# Substitutions in a minibinder against TrbM

The target is the conjugal transfer protein TrbM from Pasteurellaceae.

Target sequence: MKNLKLSLILSGLIILSSNNTLANGEILTGDPRLACEAILCLSSGKRPDECTPSIRRYFSITDKKLHRLIRKRLNFLNLCPKDNKGIDKDVLARIGLDQEKQKRGMDSLTNVIIHLPHECTSKSLNAQIQRRVERSCDGGKNCDYSYYYRISPKMPQSCIDLKNHEWTRIELPIQYGNNNWVEGSQYSHPPLPPIWFLKDDLEKFKSKQMPR

Starting binder: MTEKEVIKKLKEIIKKFKNGEITEDELISKARNLFRYMSPSKGLVYFLIVLEAIKKKDNPEKLEEILKVLEELI

Structure prediction before any mutation:
């Protein structure tokens, strides 16, 4: 009696759950949704905290070889649907979203996003540290090594391409201040002053430095 | 939440954006929350509509056209 009731309950629950909730896409809709959100969030320089899960998911994709990283990133972003089946094409065309433009624009935006080294923010740019090793030998076998560090003064080309894309609203940071090489140890450096600022943040930074 | 309800809410937040009641950051945040109720086959279209609204933030006439498109999709 107890085993028979349990078997009937389990069979009914399994059937209902399988029929109502177990579309293959429901669990996978998490990543397709995150892919769409990553594209939206990376296309705007003003990224609220709600963007953090999708951006974190995207940049958690890693590989030691660049071509495999690009493939993995492309596969992830392609989880976001790029067609508009079930939506009137003429209605969308009225706001500049004809189907050919949508496809080309999204393909070009995706192609920029897969090459991003980071979020192109002032925080991300100020985290890019260059290291230089200088060797000084005394004419023989004794060599001394010095280790120099600075924040990279290079704006990645993909950050520039992201800013210049017609579908993005990106403000890129600008450089300010001296970015001299600073001596550290083999494995560490002292704190480095930031050199990358959004325009409004730069005005605040300058006011803190100015003597009164 | 149905797709029509998602489109109605998307229209509401874009209207608030047009009127200056919410910022670009708030529009992105609210749109992101709506996307979890969308089917994957339609997620791109609504993403592009949000991008068009952001691109046209200084053009109320074009933002009103986007609102009309959303109303027709309901």
């Amino acid at each position: 009696m107890k085993n028979l009731k349990l078997s009937l309950i389990l069979s009914g629950l399994i059937i209902l759950s399988s029929n109502n909730t177990l579309a293959n896409g429901e669990i996978l809709t998490g990543d397709p949704r995150l892919a769409c959100e990553a594209i939206l969030c990376l296309s705007s320089g003003k990224r609220p905290d709600e963007c953090t899960p999708s951006i974190r998911r995207y940049f958690s994709i890693t590989d030691k070889k660049l071509h495999r990283l690009i493939r993995k990133r492309l596969n992830f972003l392609n989880l976001c649907p790029k067609d508009n089946k079930g939506i009137d094409k003429d209605v969308l065309a009225r706001i500049g979203l004809d189907q050919e433009k949508q496809k080309r624009g999204m393909d070009s935006l995706t192609n920029v996003i897969i090459h991003l080294p980071h979020e192109c923010t002032s925080k991300s740019l100020n985290a890019q540290i260059q290291r230089r090793v200088e060797r000084s030998c005394d004419g023989g076998k004794n060599c001394d090594y010095s280790y120099y560090y600075r924040i990279s003064p290079k704006m990645p080309q993909s950050c520039i391409d992201l800013k210049n894309h017609e579908w993005t609203r990106i403000e890129l940071p600008i450089q300010y201040g001296n970015n001299n090489w600073v001596e550290g140890s083999q494995y560490s450096h002292p704190p480095l002053p930031p050199i990358w600022f959004l325009k409004d943040d730069l005005e605040k930074f300058k006011s803190k430095q100015m003597p009164r | 939440m149905t797709e029509k309800e998602v489109i109605k809410k998307l229209k509401e937040i874009i209207k608030k954006f047009k009127n200056g009641e919410i910022t670009e950051d708030e529009l992105i945040s609210k749109a992101r929350n709506l996307f979890r109720y969308m089917s994957p086959s339609k997620g791109l279209v609504y993403f592009l509509i949000v991008l068009e609204a952001i691109k046209k933030k200084d053009n109320p006439e074009k933002l009103e056209e986007i609102l009309k498109v959303l109303e027709e999709l309901i």

Every structure and effect here comes from computational prediction, not measurement.

## Threonine in place of Ile28, arginine in place of Lys57

Q: A basic question: what do these binder substitutions do to predicted affinity?

A: They leave it about level, so the starting design remains the reference, the best so far. Ile28 only grazes target Ser44, Lys46 and Pro48, and Lys57 grazes target Arg169. Neither replacement makes steady contact, so little seems at stake.

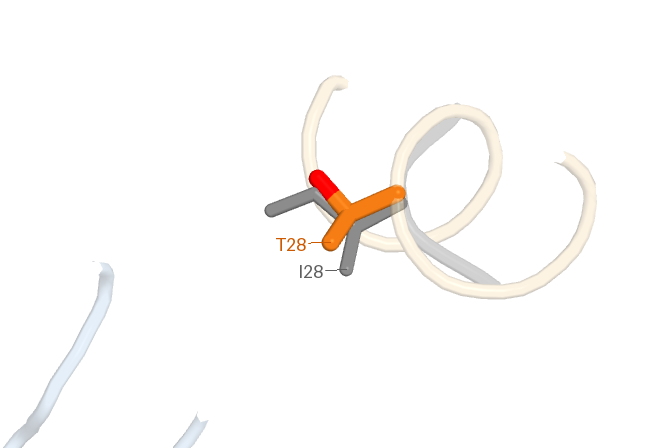
Threonine in place of Ile28, with no target residue close enough to draw; close-ups show old side chains gray, new ones orange and target residues blue. Here and below, any dashes link polar atoms that lie close in one sampled model; the text follows the consensus of the predictions, so the two can differ.

## Alanine in place of Leu44, aspartate in place of Leu48

Q: Should I expect this pair to boost binding?

A: No, expect a decline. In the third helix, Leu44 packs against target Lys82 and Met106, and Leu48 against target Leu97 and Trp167. The mutant has no reliable pose; shrinking one leucine and charging the other may disrupt this hydrophobic patch.

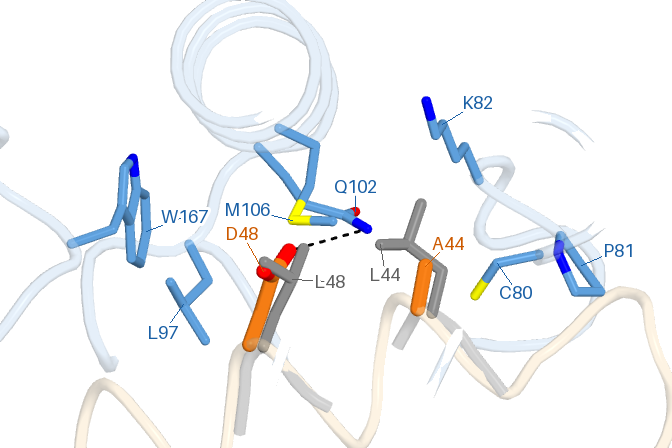
Alanine in place of Leu44 and aspartate in place of Leu48, near target Lys82, Leu97, Met106 and Trp167.

## Asparagine in place of Leu48, histidine in place of Lys55

Q: Could you tell me whether these substitutions tend to improve or spoil predicted binding?

A: They seem to do neither, and are not kept. Uncharged Asn48 retains the leucine's contacts and adds target Gln102. His55 trades a salt bridge with target Glu166 for a hydrogen bond to its backbone, and avoids the like charge of target Lys101. These changes may balance.

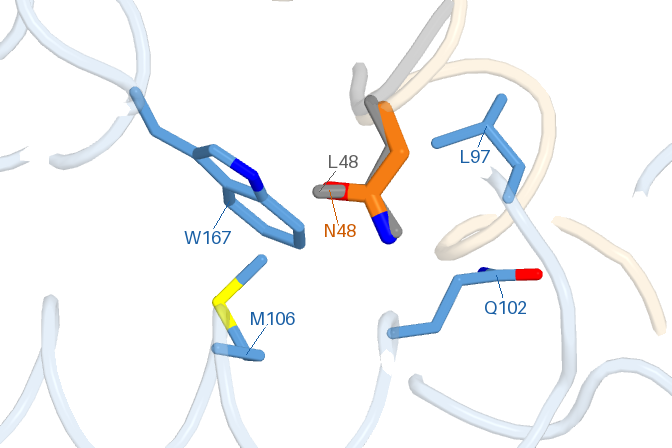
Asparagine in place of Leu48, near target Leu97, Gln102 and Trp167.

## Phenylalanine in place of Ile28, glutamine in place of Arg36

Q: Does this pair weaken binding?

A: No, predicted binding looks unaffected, and the reference stays. Phe28, like threonine, finds no steady partner. Gln36 loses a backbone-mediated hydrogen bond with target Arg33, apparently a dispensable one here.

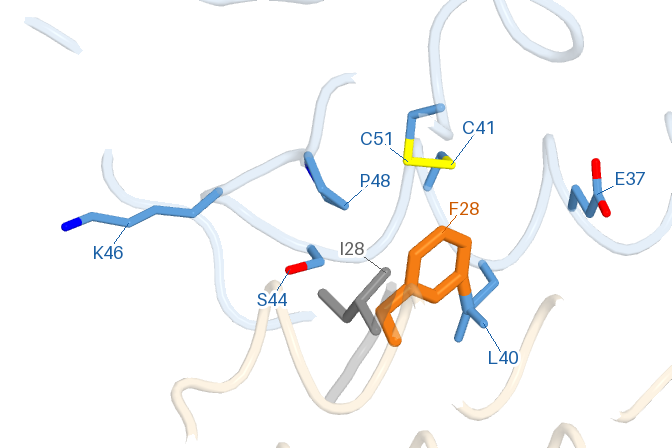
Phenylalanine in place of Ile28, near target Leu40, Ser44 and Pro48.

## Tyrosine in place of Phe35, isoleucine in place of Leu44

Q: Is my colleague right that this mutant binds more poorly than the reference?

A: No, modelled binding is comparable, and neither substitution is kept. Either ring at 35 only brushes target Leu40. Ile44 holds target Met106 and exchanges target Lys82 for Leu40, so a similarly sized hydrophobe seems adequate.

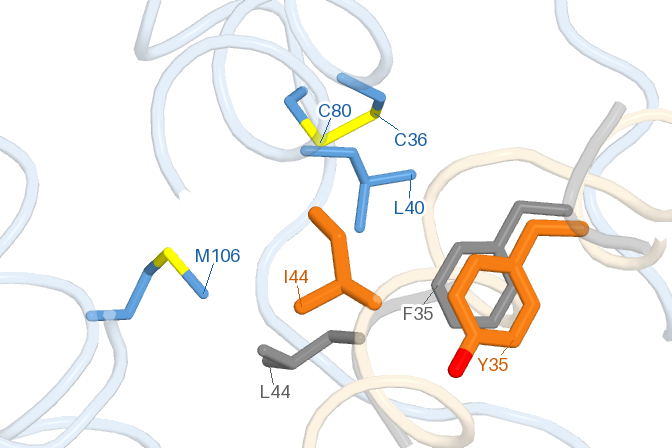
Tyrosine in place of Phe35 and isoleucine in place of Leu44, near target Leu40 and Met106.

## Arginine in place of Tyr46, tryptophan in place of Glu72

Q: What do these substitutions do to affinity?

A: They are predicted to reduce it. Tyr46 hardly reaches target Ile87, whereas Glu72, in the fourth helix, forms a salt bridge with target Arg94. Tryptophan cannot supply that charge, a possible cause, though the mutant's pose is too uncertain to read.

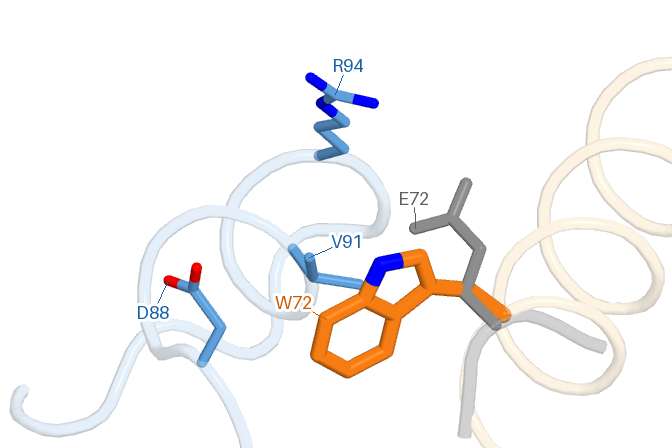
Tryptophan in place of Glu72, near target Asp88, Val91 and Arg94.

## Methionine in place of Phe35, glycine in place of Ser41

Q: Should I expect a boost from this pair?

A: Yes, one is predicted, and this mutant becomes the reference. Neither position makes firm contact before or after, but binder Arg32 gains a hydrogen bond to target Ser44, and binder Lys42 packs against target Ile87. Perhaps flexible glycine lets the loop settle, though methionine could equally contribute.

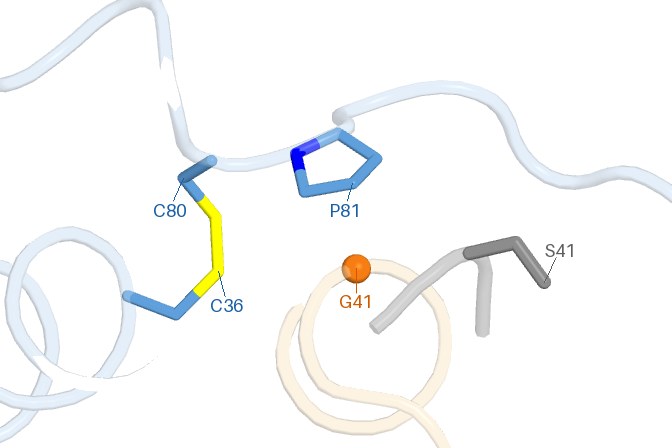
Glycine in place of Ser41, near target Cys36, Cys80 and Pro81.

## Tyrosine in place of Glu3, arginine in place of Lys62

Q: Would you say these tend to improve or spoil binding?

A: They spoil it in the prediction. Neither original residue contacts the target steadily. Tyr3 skims target Ile87, and Arg62 hydrogen-bonds to the backbone of target Arg94 and Ile95. However, binder Met38 and Pro40 lose target Arg33, and binder Glu52 loses target Leu97, which may outweigh the gains.

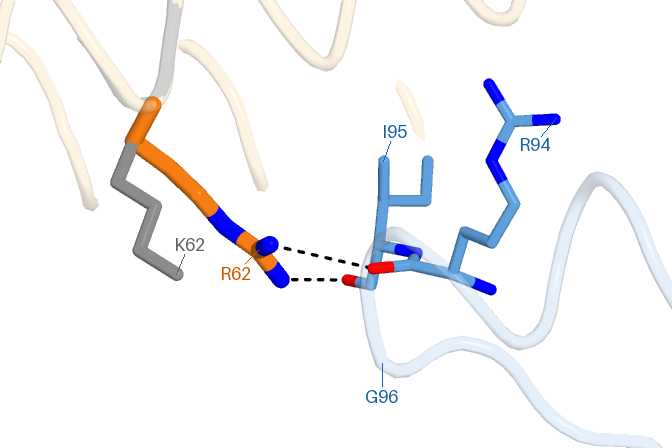
Arginine in place of Lys62, near target Arg94, Ile95 and Gly96.

## Alanine in place of Phe47, glutamine in place of Glu52

Q: Does this pair weaken binding?

A: No, it strengthens predicted binding and gives the new reference. Position 47 still meets target Leu40, and position 52 target Leu97, but the binder shifts. Its Ile28 now packs against target Leu40 and Pro48, while its Glu24 leaves target Arg169 for Lys46. Removing a bulky ring may allow better seating; losing a charge beside a leucine could also help.

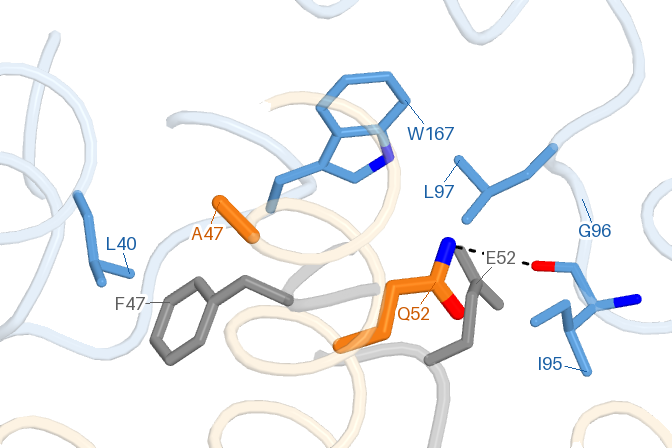
Alanine in place of Phe47 and glutamine in place of Glu52, near target Leu40, Leu97 and Trp167.

## Methionine in place of Ile28, valine in place of Ala31

Q: My colleague thinks this mutant binds more poorly than the reference. Is that true?

A: Yes, far more poorly by prediction. Met28 keeps the isoleucine's contacts with target Leu40, Ser44 and Pro48, and position 31 still grazes target Leu40. The contacts do not explain the drop; crowding in the shifted pose is one guess.

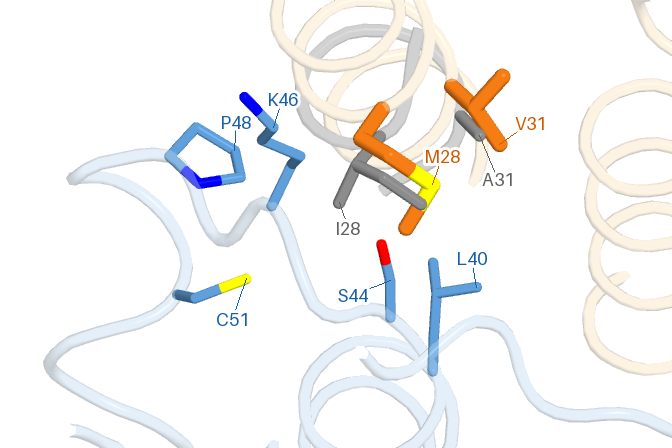
Methionine in place of Ile28 and valine in place of Ala31, near target Leu40, Ser44 and Pro48.

## Tryptophan in place of Arg32, isoleucine in place of Leu48

Q: May I ask what these do to affinity?

A: They sharply reduce modelled affinity. The salt bridge from Arg32 to target Glu37 disappears, and Trp32 lies against target Leu40 and Pro48, which binder Ile28 loses. Ile48 also drops target Met106. Since position 48 tolerated asparagine earlier, tryptophan is the likelier cause, though unproven.

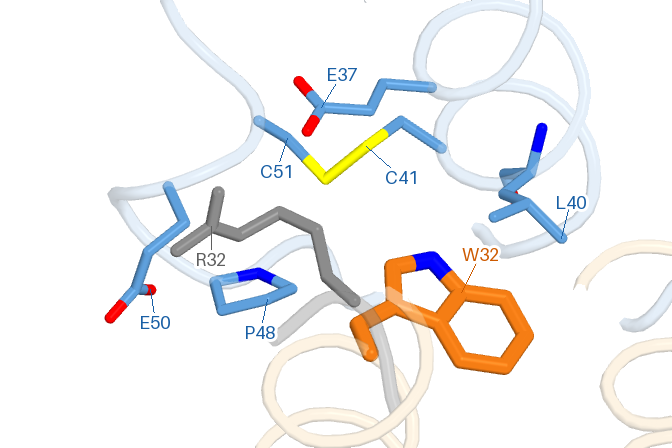
Tryptophan in place of Arg32, near target Glu37, Leu40, Pro48 and Glu50.

## Valine in place of Tyr37, glutamine in place of Ala47

Q: Should I expect this pair to boost binding?

A: No, expect a steep decline. Position 37 has little contact either way. Gln47 keeps target Leu40 and hydrogen-bonds to the backbone of target Cys36, but binder Leu44 loses target Cys80. Together with the phenylalanine result, this suggests that 47 suits a small residue.

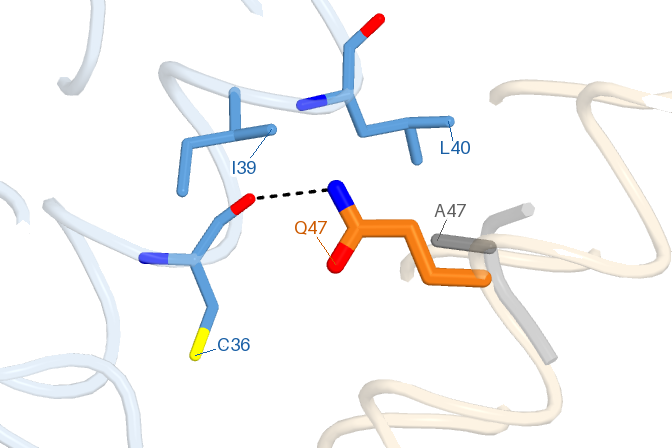
Glutamine in place of Ala47, near target Cys36, Ile39 and Leu40.

## Glutamine in place of Glu24, asparagine in place of Val45

Q: Please tell me, do these tend to improve or spoil binding?

A: They are predicted to spoil it. Gln24 loses contact with target Lys46, along with a complementary charge. Val45 packs against target Ile87 and Leu92, but Asn45 keeps only Ile87, plausibly because a polar amide suits these hydrophobes poorly.

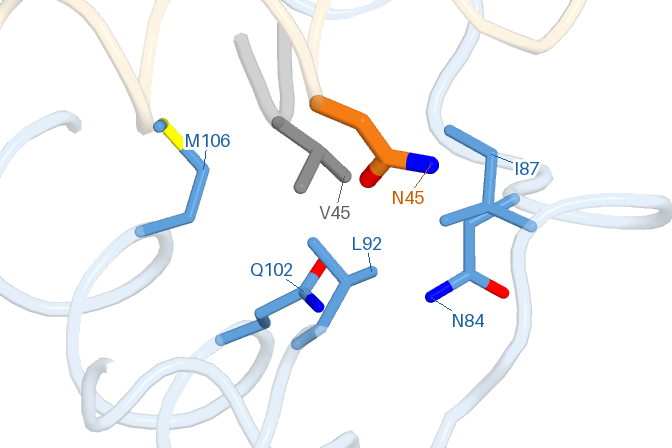
Asparagine in place of Val45, near target Asn84, Ile87 and Leu92.

## Phenylalanine in place of Glu24, glutamine in place of Lys55

Q: Does this pair weaken binding?

A: Yes, greatly, in the model. Phe24 spreads over target Ser44, Gly45, Lys46 and Arg169 but lacks glutamate's charge. Lys55 hydrogen-bonds to the backbone of target His165 and Thr168, whereas the shorter Gln55 scarcely reaches that loop. Either loss could matter.

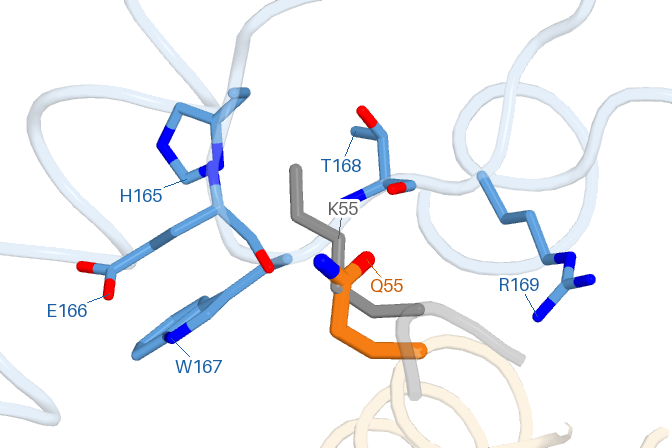
Glutamine in place of Lys55, near target His165, Glu166 and Thr168.

## Serine in place of Asp25, arginine in place of Lys62

Q: Is it true, as my colleague suspects, that this mutant binds more poorly than the reference?

A: No, it is predicted to bind more strongly and becomes the reference. Ser25 rests against target Lys46 as aspartate did, and position 62 has no steady contact before or after. The contacts leave the gain unexplained. Arg62 also appeared in a poorer mutant, so it is no guarantee of improvement.

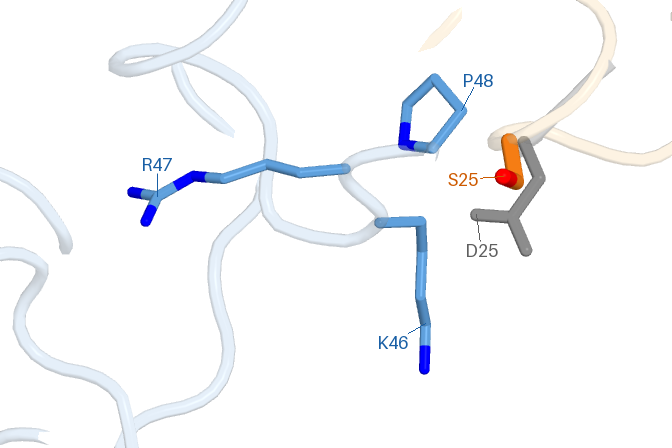
Serine in place of Asp25, near target Lys46, Arg47 and Pro48.

## Valine in place of Leu51, arginine in place of Leu73

Q: What happens to affinity with these substitutions?

A: Predicted affinity falls steeply, and no dependable pose emerges. Leu51 packs against target Leu40 and Ser43, and Leu73 against target Ile87 and Val91. Valine may be too short, and charged arginine is probably ill suited to that nonpolar surface.

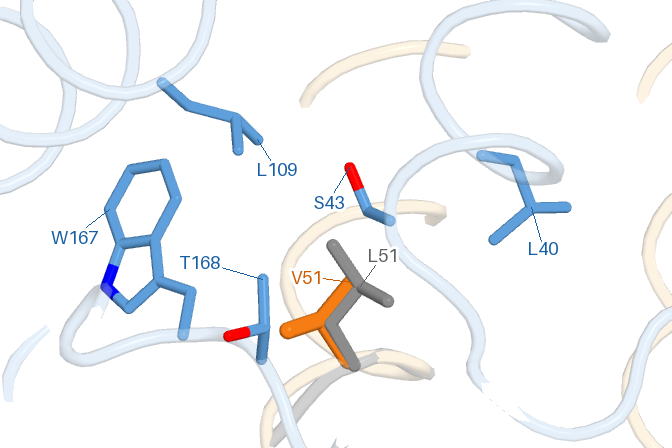
Valine in place of Leu51, near target Leu40, Ser43 and Trp167.

## Leucine in place of Lys55, tyrosine in place of Glu65

Q: Should I expect these to boost binding?

A: No, a decline is predicted. Tyr65 packs against target Arg94 and Ile95, which glutamate only brushed. Leu55 meets target Trp167 but loses hydrogen bonds with target Thr168 and Arg169. Histidine kept a bond to this loop and was tolerated, unlike glutamine and leucine, suggesting that such bonding matters.

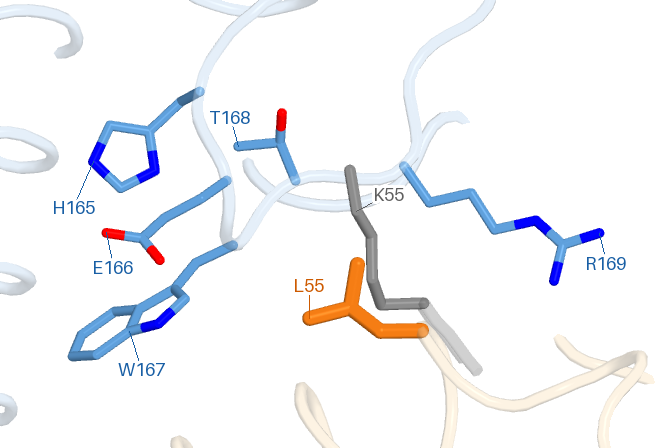
Leucine in place of Lys55, near target Trp167, Thr168 and Arg169.

## The resulting binder

The best design carries Ser25, Met35, Gly41, Ala47, Gln52 and Arg62. It is predicted to bind far better than the start, with a confidently modelled interface.

Final sequence: MTEKEVIKKLKEIIKKFKNGEITESELISKARNLMRYMSPGKGLVYALIVLQAIKKKDNPERLEEILKVLEELI

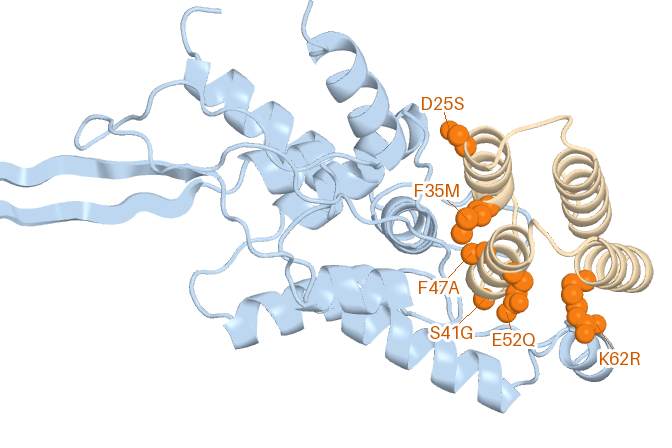
The final complex, with the target pale blue, the binder pale orange and substituted side chains as orange spheres.

## What the target wants

Because substitutions came in pairs, single-position lessons are inferences. The predictions favor a largely hydrophobic third helix: binder Leu44, Val45, Leu48 and Leu51 cover target Leu40, Ile87, Leu92, Leu97, Met106 and Trp167. Binder Ile28 adds packing at target Leu40 and Pro48, and binder Ile66, Val69 and Leu73 cover target Ile87, Val91 and Ile95.

Around these, they favor binder Arg32 opposite target Glu37, binder Glu72 opposite target Arg94, binder Glu24 beside target Lys46, and a hydrogen-bond donor at 55 that reaches the target backbone around Glu166 and Thr168. Small residues suit binder positions 47 and 41, where glycine forms backbone hydrogen bonds with target Asp83 and Asn84.

They disfavor charge at binder positions 48 and 73, shortening Leu44 or Leu51, adding bulk at 31 or 47, and trading salt bridges for aromatic rings.